The target is a DUF3072 domain-containing protein from Bradyrhizobium.

Target sequence: MSMAAVKFGGVTERIQGQMTRAQAARLRSLAEEAYQPNQYARDLTFEEAERRINSLRAEIALADSF

Starting nanobody, numbered sequentially along the chain: QLQLVESGGGLVQAGGSLRLSCTASGRIYLMGWFRQGPGKEREFVASIRWSLDRTYYADSVKGRFTISRDNAKNTLYLQMNSLKSEDTAVYYCAKAENPLIPLRPLSVGDFDVWGKGTRVTVSS

Folding the sequences together gives this model.
């Protein structure tokens, strides 16, 4: 699940890792394929990158349906 | 400059199997296999949405042929089982440069890059 909430530093956001290099490559590739280059950004969290990856995959699959 | 190289064709008896390979260069969005039998037009066999590993097949090969890919090797495959004399053809791999071409039944005109073809002969 998500990382534990950060209580130790006073930050309310969980300690969320940055988007990984693997996620970045995948997101950039999918964004390009879906013709939505603005979906790629360098400063995404791991969770936001995954959400965009899943969303782009769904859009491509829907376009392939008909 | 060659972007697609097929291999794996040959002579096989009816009921037999063959696996075709096609090595590609560059970015892949949609690839497929077509075939052209003697005196016939080139016809669709199978396609794959590379990023999603989603596949589509012509009715004539469904259940007997399997399209697949190896992303690490940039290689497309066609496993052909239960071969029939009607499967005799030159088989071509093809790549669409436009990512917006859908996976559904595709015409020759939807593909931009073609291999030279590999001959499959099914004898009875």
């Amino acid at each position: 699940m998500s990382m534990a909430a950060v209580k130790f530093g006073g930050v309310t956001e969980r300690i969320q890792g940055q988007m990984t290099r693997a996620q970045a490559a995948r997101l950039r590739s999918l964004a390009e394929e879906a013709y939505q280059p603005n979906q790629y950004a360098r400063d995404l969290t791991f969770e936001e990158a995954e959400r965009r990856i899943n969303s782009l995959r769904a859009e491509i699959a829907l376009a392939d349906s008909f | 400059q060659l972007q697609l190289v097929e291999s794996g064709g040959g002579l096989v008896q009816a009921g037999g199997s063959l696996r075709l390979s096609c090595t590609a260069s560059g970015r892949i969005y949609l690839m497929g296999w077509f075939r052209q039998g003697p005196g016939k037009e080139r016809e669709f066999v199978a396609s794959i949405r590379w990023s999603l590993d989603r596949t589509y097949y012509a009715d004539s090969v469904k259940g007997r042929f399997t399209i697949s890919r190896d992303n690490a090797k940039n290689t497309l495959y066609l496993q052909m089982n239960s071969l029939k004399s009607e499967d005799t053809a030159v088989y071509y791999c093809a790549k669409a440069e436009n990512p917006l071409i859908p996976l559904r039944p595709l015409s020759v005109g939807d593909f931009d890059v073609w291999g030279k073809g590999t001959r499959v002969t099914v004898s009875s």

All structures and outcomes here come from computed predictions, with no affinity measured.

## Mutant 1: L100K

Problem: The binder's L100 only grazes target E33. What happens when it becomes lysine?

Solution: Predicted affinity is lower, so the starting design remains the template on which swaps are made. Lysine near a glutamate looks attractive, but the mutant has no reliably modelled binding position, and contacts cannot explain the loss.

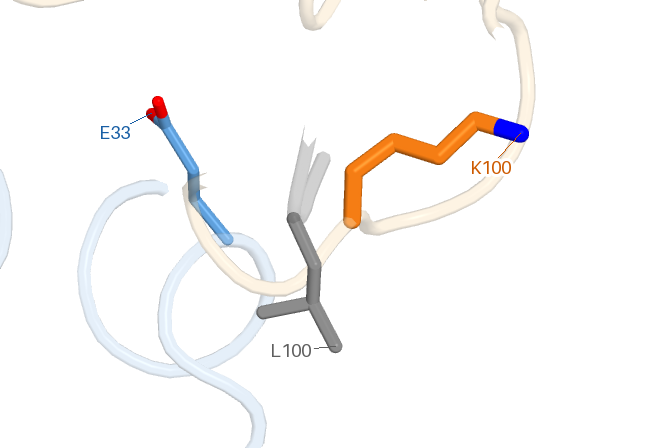
L100K beside target E33, with the old side chain in gray, the new one in orange and the target in blue. Dashes in these pictures mark polar contacts in a single prediction; only those that persist from model to model count as bonds in the text.

## Mutant 2: R27Y

Problem: Binder R27 rests against target S29 and forms a salt bridge with E32. How does tyrosine fare in its place?

Solution: The swap is predicted to be strongly deleterious, and the binder's placement becomes uncertain. Tyrosine has no positive charge, so losing the salt bridge is a likely cause.

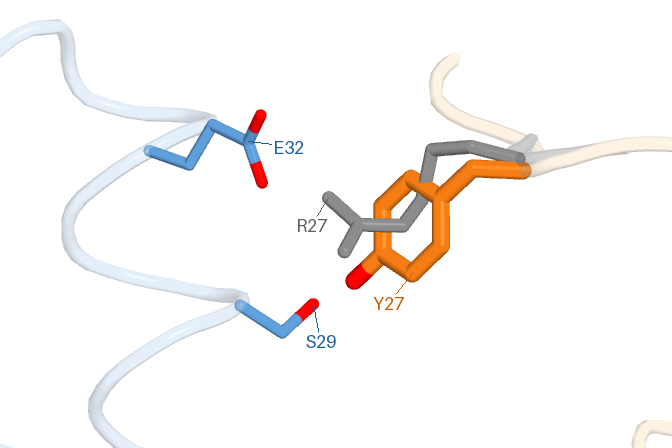
R27Y overlaid on the template's pose, with target S29 and E32.

## Mutant 3: S51Y

Problem: Binder S51 hydrogen-bonds to target E33. What does tyrosine, which also carries a hydroxyl, do here?

Solution: It comes out far behind in the prediction, with no dependable pose. The ring holds its hydroxyl much farther from the backbone and probably crowds a space suited to serine.

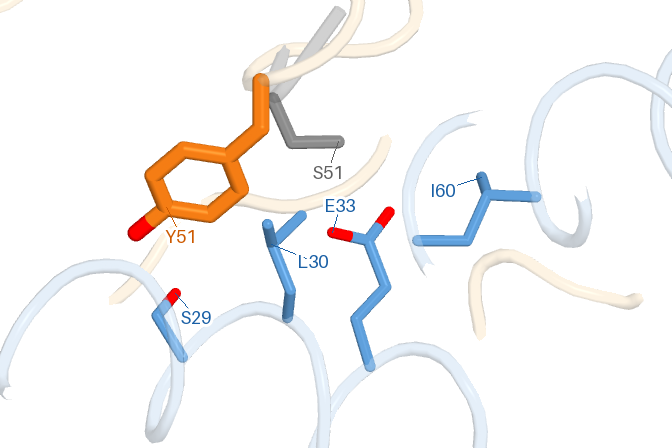
S51Y on the template's pose, among target S29, L30, E33 and I60.

## Mutant 4: L52W

Problem: Binder L52 lies against R57, I60 and A61 on a target helix. What is the effect of swapping in tryptophan?

Solution: Predicted affinity is much lower, and the complex has no clear arrangement. Both residues are hydrophobic, which suggests that the broad indole ring is the wrong size or shape for this patch.

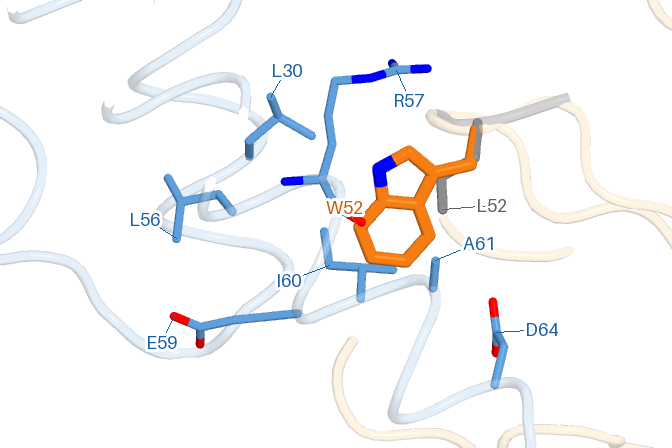
L52W on the template's pose, with nearby target residues including R57, I60 and A61.

## Mutant 5: R49E

Problem: Binder R49 forms salt bridges with target E33 and D64 and leans on I60. What follows from a swap to glutamate?

Solution: It is predicted to destabilize the complex severely. No trustworthy pose emerges, but an acid placed between E33 and D64 would be expected to turn attraction into repulsion.

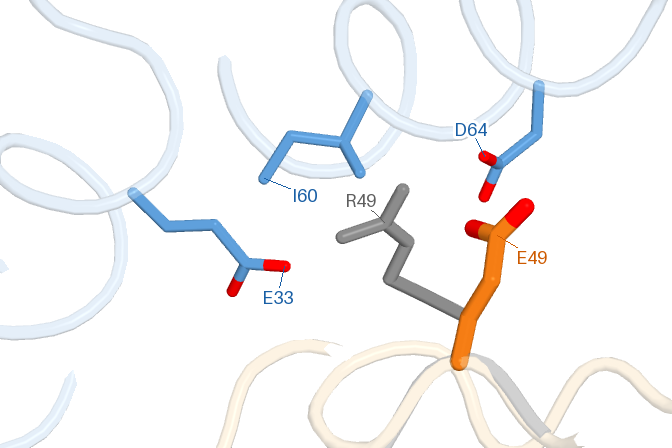
R49E overlaid on the template's pose, with target E33, I60 and D64.

## Mutant 6: S51H

Problem: Histidine replaces binder S51, the hydrogen-bond partner of target E33. How does this mutant compare?

Solution: The swap is computed to be highly unfavorable, leaving the binding geometry unresolved. Histidine and tyrosine can both form hydrogen bonds, so their shared difficulty is probably bulk.

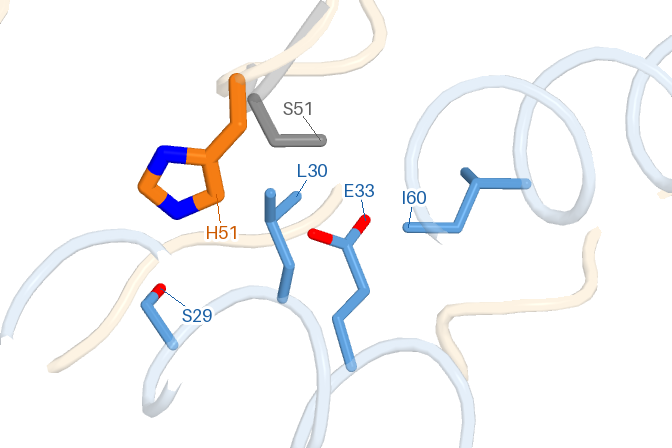
S51H on the template's pose, near target S29, L30, E33 and I60.

## Mutant 7: P105R

Problem: Binder P105, in the long CDR3 loop, has no consistent contact with the target. What does arginine do there?

Solution: It is predicted to be beneficial, and this mutant becomes the template. R105 lies against target F66, while neighboring binder R104 gains a hydrogen bond to the backbone of target S65. Arginine's length probably helps it reach the target's last residue, and removing proline may let the loop adjust.

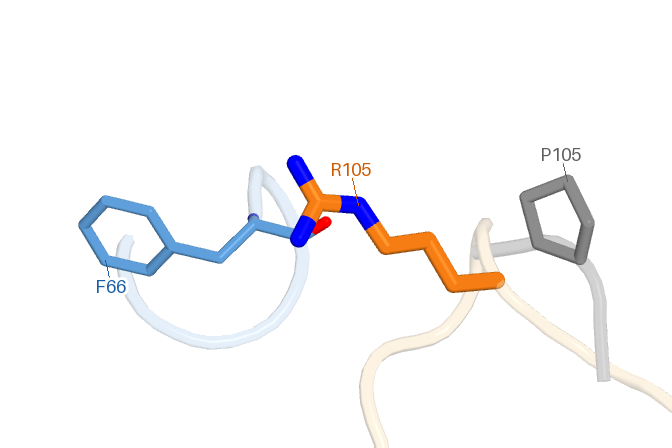
P105R beside target F66.

## Mutant 8: L100K

Problem: In the template carrying P105R, binder L100 sits against target Y35. How does lysine fare in this setting?

Solution: Predicted affinity is much higher, and L100K joins the template. K100 keeps the Y35 contact and hydrogen-bonds to the backbone of target A34. The same swap was unfavorable before P105R, which may have repositioned the loop so that lysine's carbon chain and amino tip can both be accommodated.

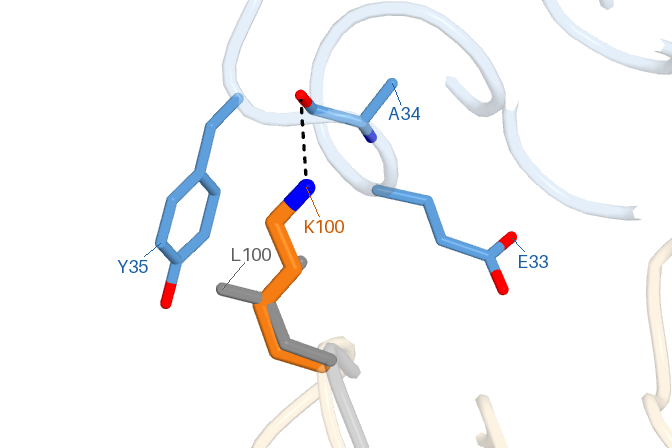
L100K with target E33, A34 and Y35.

## Mutant 9: R49Q

Problem: Binder R49 still pairs with target E33 and D64 and touches I60. What happens with glutamine?

Solution: The mutant falls far behind in the prediction and cannot be placed with confidence. Glutamine is neutral, so repulsion is unlikely to be the whole story of R49E. The site appears to need arginine's charge, reach or both.

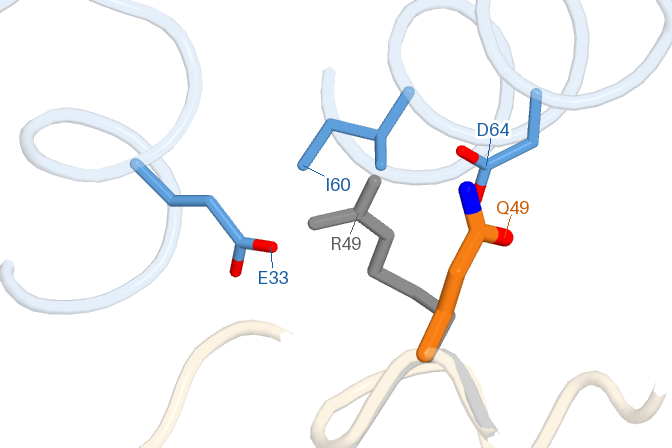
R49Q on the template's pose, with target E33, I60 and D64.

## Mutant 10: R54M

Problem: Binder R54 rests on target A61. What does a swap to methionine do?

Solution: It is predicted to be neutral, and the template keeps R54. Methionine makes the same contact with A61, suggesting that arginine's charge adds little here.

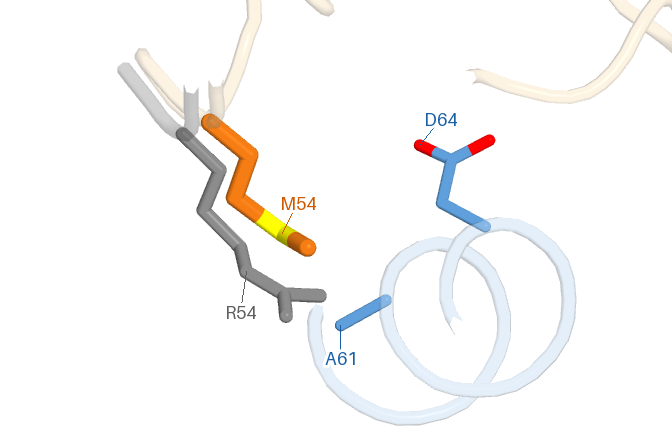
R54M near target A61 and D64.

## Mutant 11: R54S

Problem: Binder R54, still against target A61, now becomes serine. How does a short polar side chain compare?

Solution: The swap is computed to be favorable and is carried forward. S54 only brushes target D64. Elsewhere, binder R104 settles against D64, and binder K100 loses its hydrogen bond to target A34. Since the long, uncharged methionine made little difference, the gain may come from shortening the side chain and giving nearby loops room.

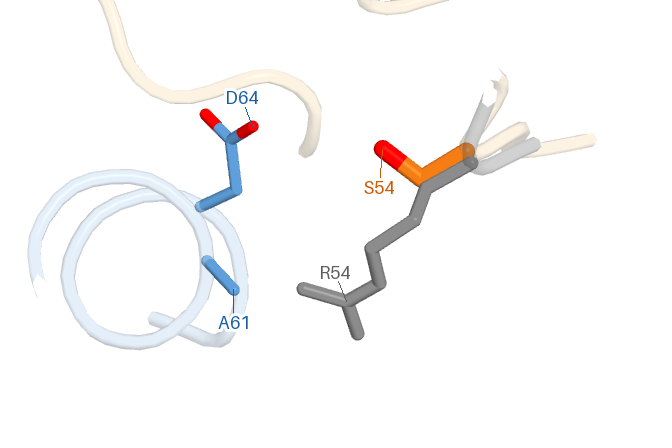
R54S near target A61 and D64.

## Mutant 12: F111I

Problem: Binder F111 makes no lasting contact with the target. What is the effect of isoleucine?

Solution: Predicted affinity is about the same, and the swap is not kept. I111 also stays clear of the target, which probably explains the neutral result.

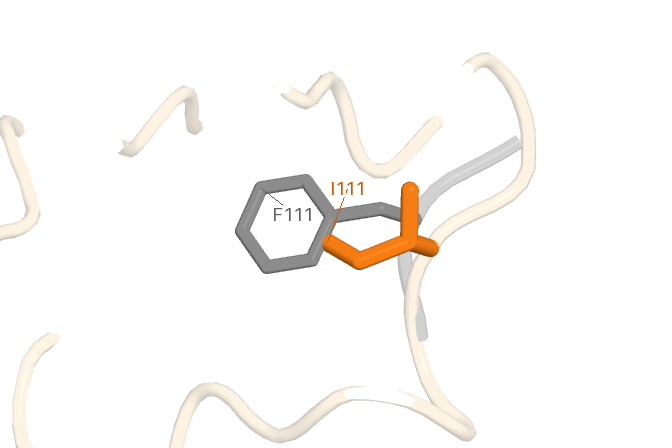
F111I, with no target residue close enough to draw.

## Mutant 13: L103K

Problem: Binder L103 presses against target D64 and hydrogen-bonds to it through its own backbone. What does lysine do beside this acid?

Solution: It is predicted to be strongly deleterious, with no settled pose. The contacts do not show why a complementary charge fares so poorly. Leucine may help hold the loop in the shape that presents its backbone to D64.

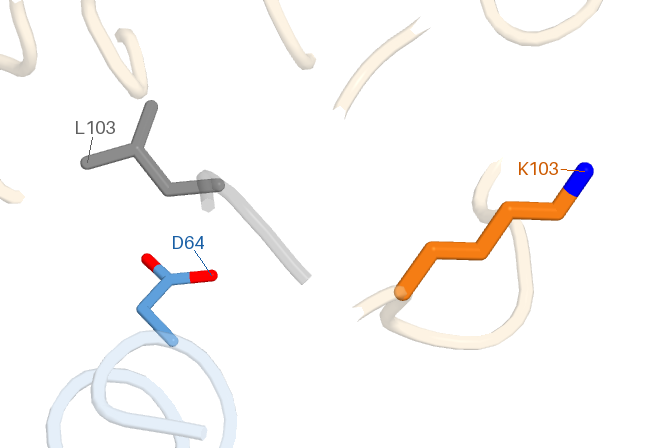
L103K overlaid on the template's pose, beside target D64.

## Mutant 14: R49F

Problem: Phenylalanine replaces binder R49, which bridges target E33 and D64 and contacts I60. How does the complex respond?

Solution: Computed affinity drops sharply, and the binder's position is again in doubt. A ring might touch I60 but cannot form salt bridges. Acidic, neutral polar and aromatic replacements all fare badly, pointing to a need for the positive charge.

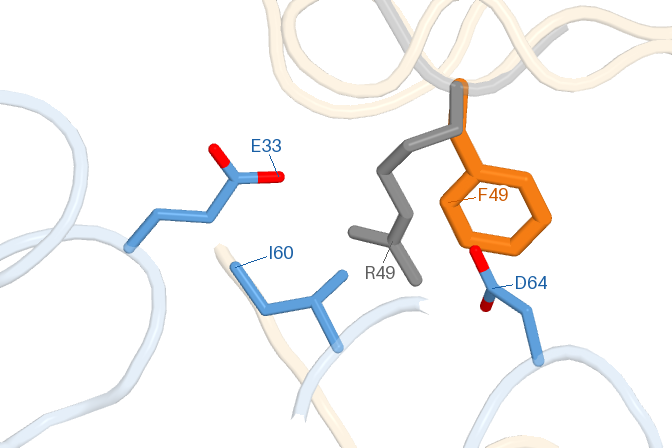
R49F on the template's pose, with target E33, I60 and D64.

## Mutant 15: L52Q

Problem: Binder L52 nestles against target R57, I60 and A61. What happens with glutamine, which is similar in size but polar?

Solution: The swap is computed to be very unfavorable. Q52 hydrogen-bonds to both the side chain and backbone of R57 and still touches R57 and I60. However, the A61 contact disappears, as does binder R104's packing against target D64. The new hydrogen bonds apparently cannot make up for a close hydrophobic fit.

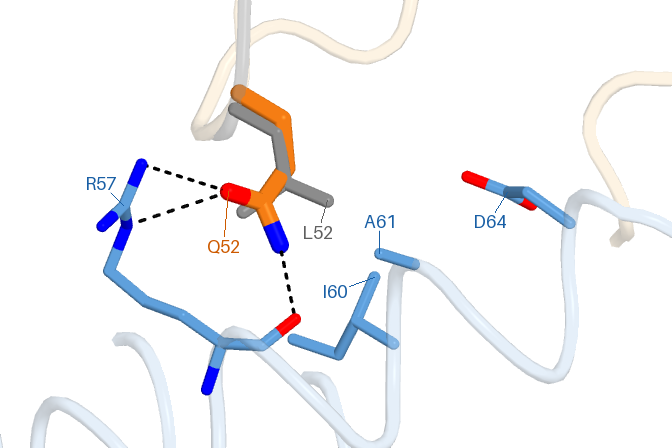
L52Q with target R57, I60, A61 and D64.

## Mutant 16: R27Y

Problem: Binder R27 now hydrogen-bonds to the side chain and backbone of target S29, alongside its salt bridge with E32. How does tyrosine do in this template?

Solution: It comes out behind in the prediction. Y27 only skims S29, with neither the hydrogen bonds nor the salt bridge. The penalty is smaller than in the starting design, perhaps because the rest of the interface now offers more support.

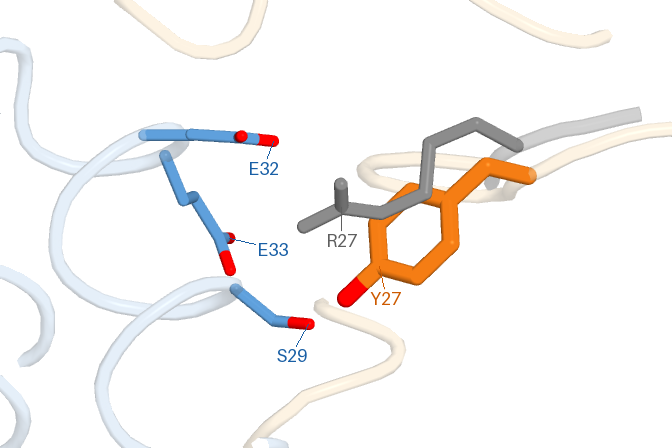
R27Y with target S29, E32 and E33.

## Mutant 17: K100L

Problem: Binder K100 lies against target Y35, without its earlier hydrogen bond to A34. What does a return to leucine do?

Solution: It is predicted to destabilize the complex, so K100 stays. L100 still touches Y35, but binder R27 loses its hydrogen bonds to target S29. Lysine's advantage therefore seems to go beyond the A34 bond and may involve how the whole binder sits.

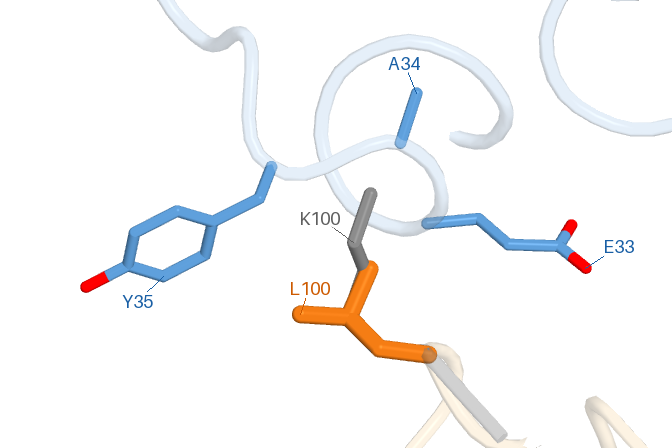
K100L with target E33, A34 and Y35.

## Mutant 18: R104H

Problem: Binder R104 lies along target D64 and S65 and hydrogen-bonds to the S65 backbone. How does histidine compare?

Solution: Predicted affinity is lower, and R104 stays. H104 hydrogen-bonds to the backbones of target D64 and F66 and rests against S65 and F66. These plausible contacts do not clearly explain the loss, though arginine's charge may better suit this acidic end of the target.

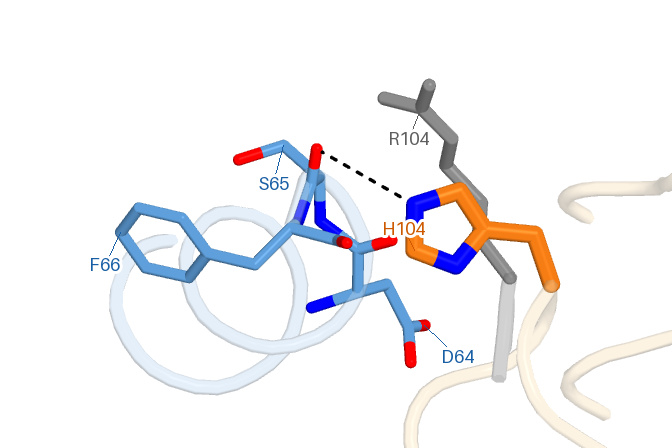
R104H with target D64, S65 and F66.

## What this target wants

The best design overall is mutant 11, which carries R54S/L100K/P105R. It comes out far ahead of the start in the prediction, and its interface is modelled with confidence.

Final sequence: QLQLVESGGGLVQAGGSLRLSCTASGRIYLMGWFRQGPGKEREFVASIRWSLDSTYYADSVKGRFTISRDNAKNTLYLQMNSLKSEDTAVYYCAKAENPKIPLRRLSVGDFDVWGKGTRVTVSS

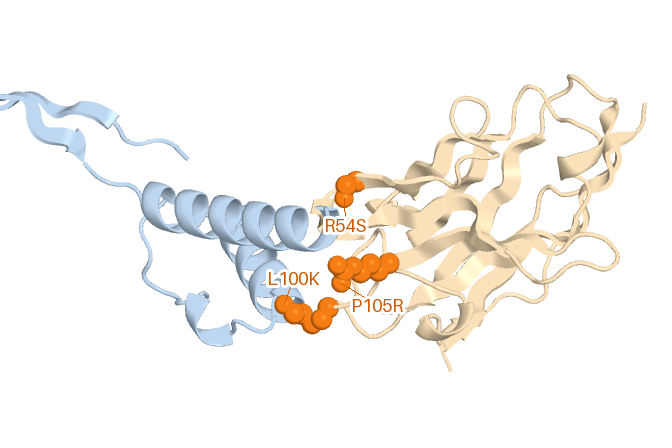
The whole final complex, with the target in pale blue, the binder in pale orange and the R54S/L100K/P105R side chains as orange spheres.

The predictions favor positive charge facing the acids on the target's helices. Binder R49 spans target E33 and D64, while binder R27 pairs with target E32 and hydrogen-bonds to S29. Fit matters as well. Binder position 51 favors a small serine that bonds to target E33 and, through its backbone, to R57. Position 52 favors leucine against target R57, I60 and A61. Binder Y29 and P99 also touch target E33, but their preferences are untested.

In CDR3, the predictions favor L103 against target D64, R104 along target D64 and S65, and R105 lying on target F66 and bonding to its backbone. With R105 present, lysine is preferred to leucine at binder position 100, beside target Y35. At binder position 54, short serine is preferred to arginine or methionine.

The binder changes to avoid, according to these predictions, are removing the positive charge at 27, 49 or 104, putting a ring at 51, making 52 bulky or polar, and swapping L103 for lysine.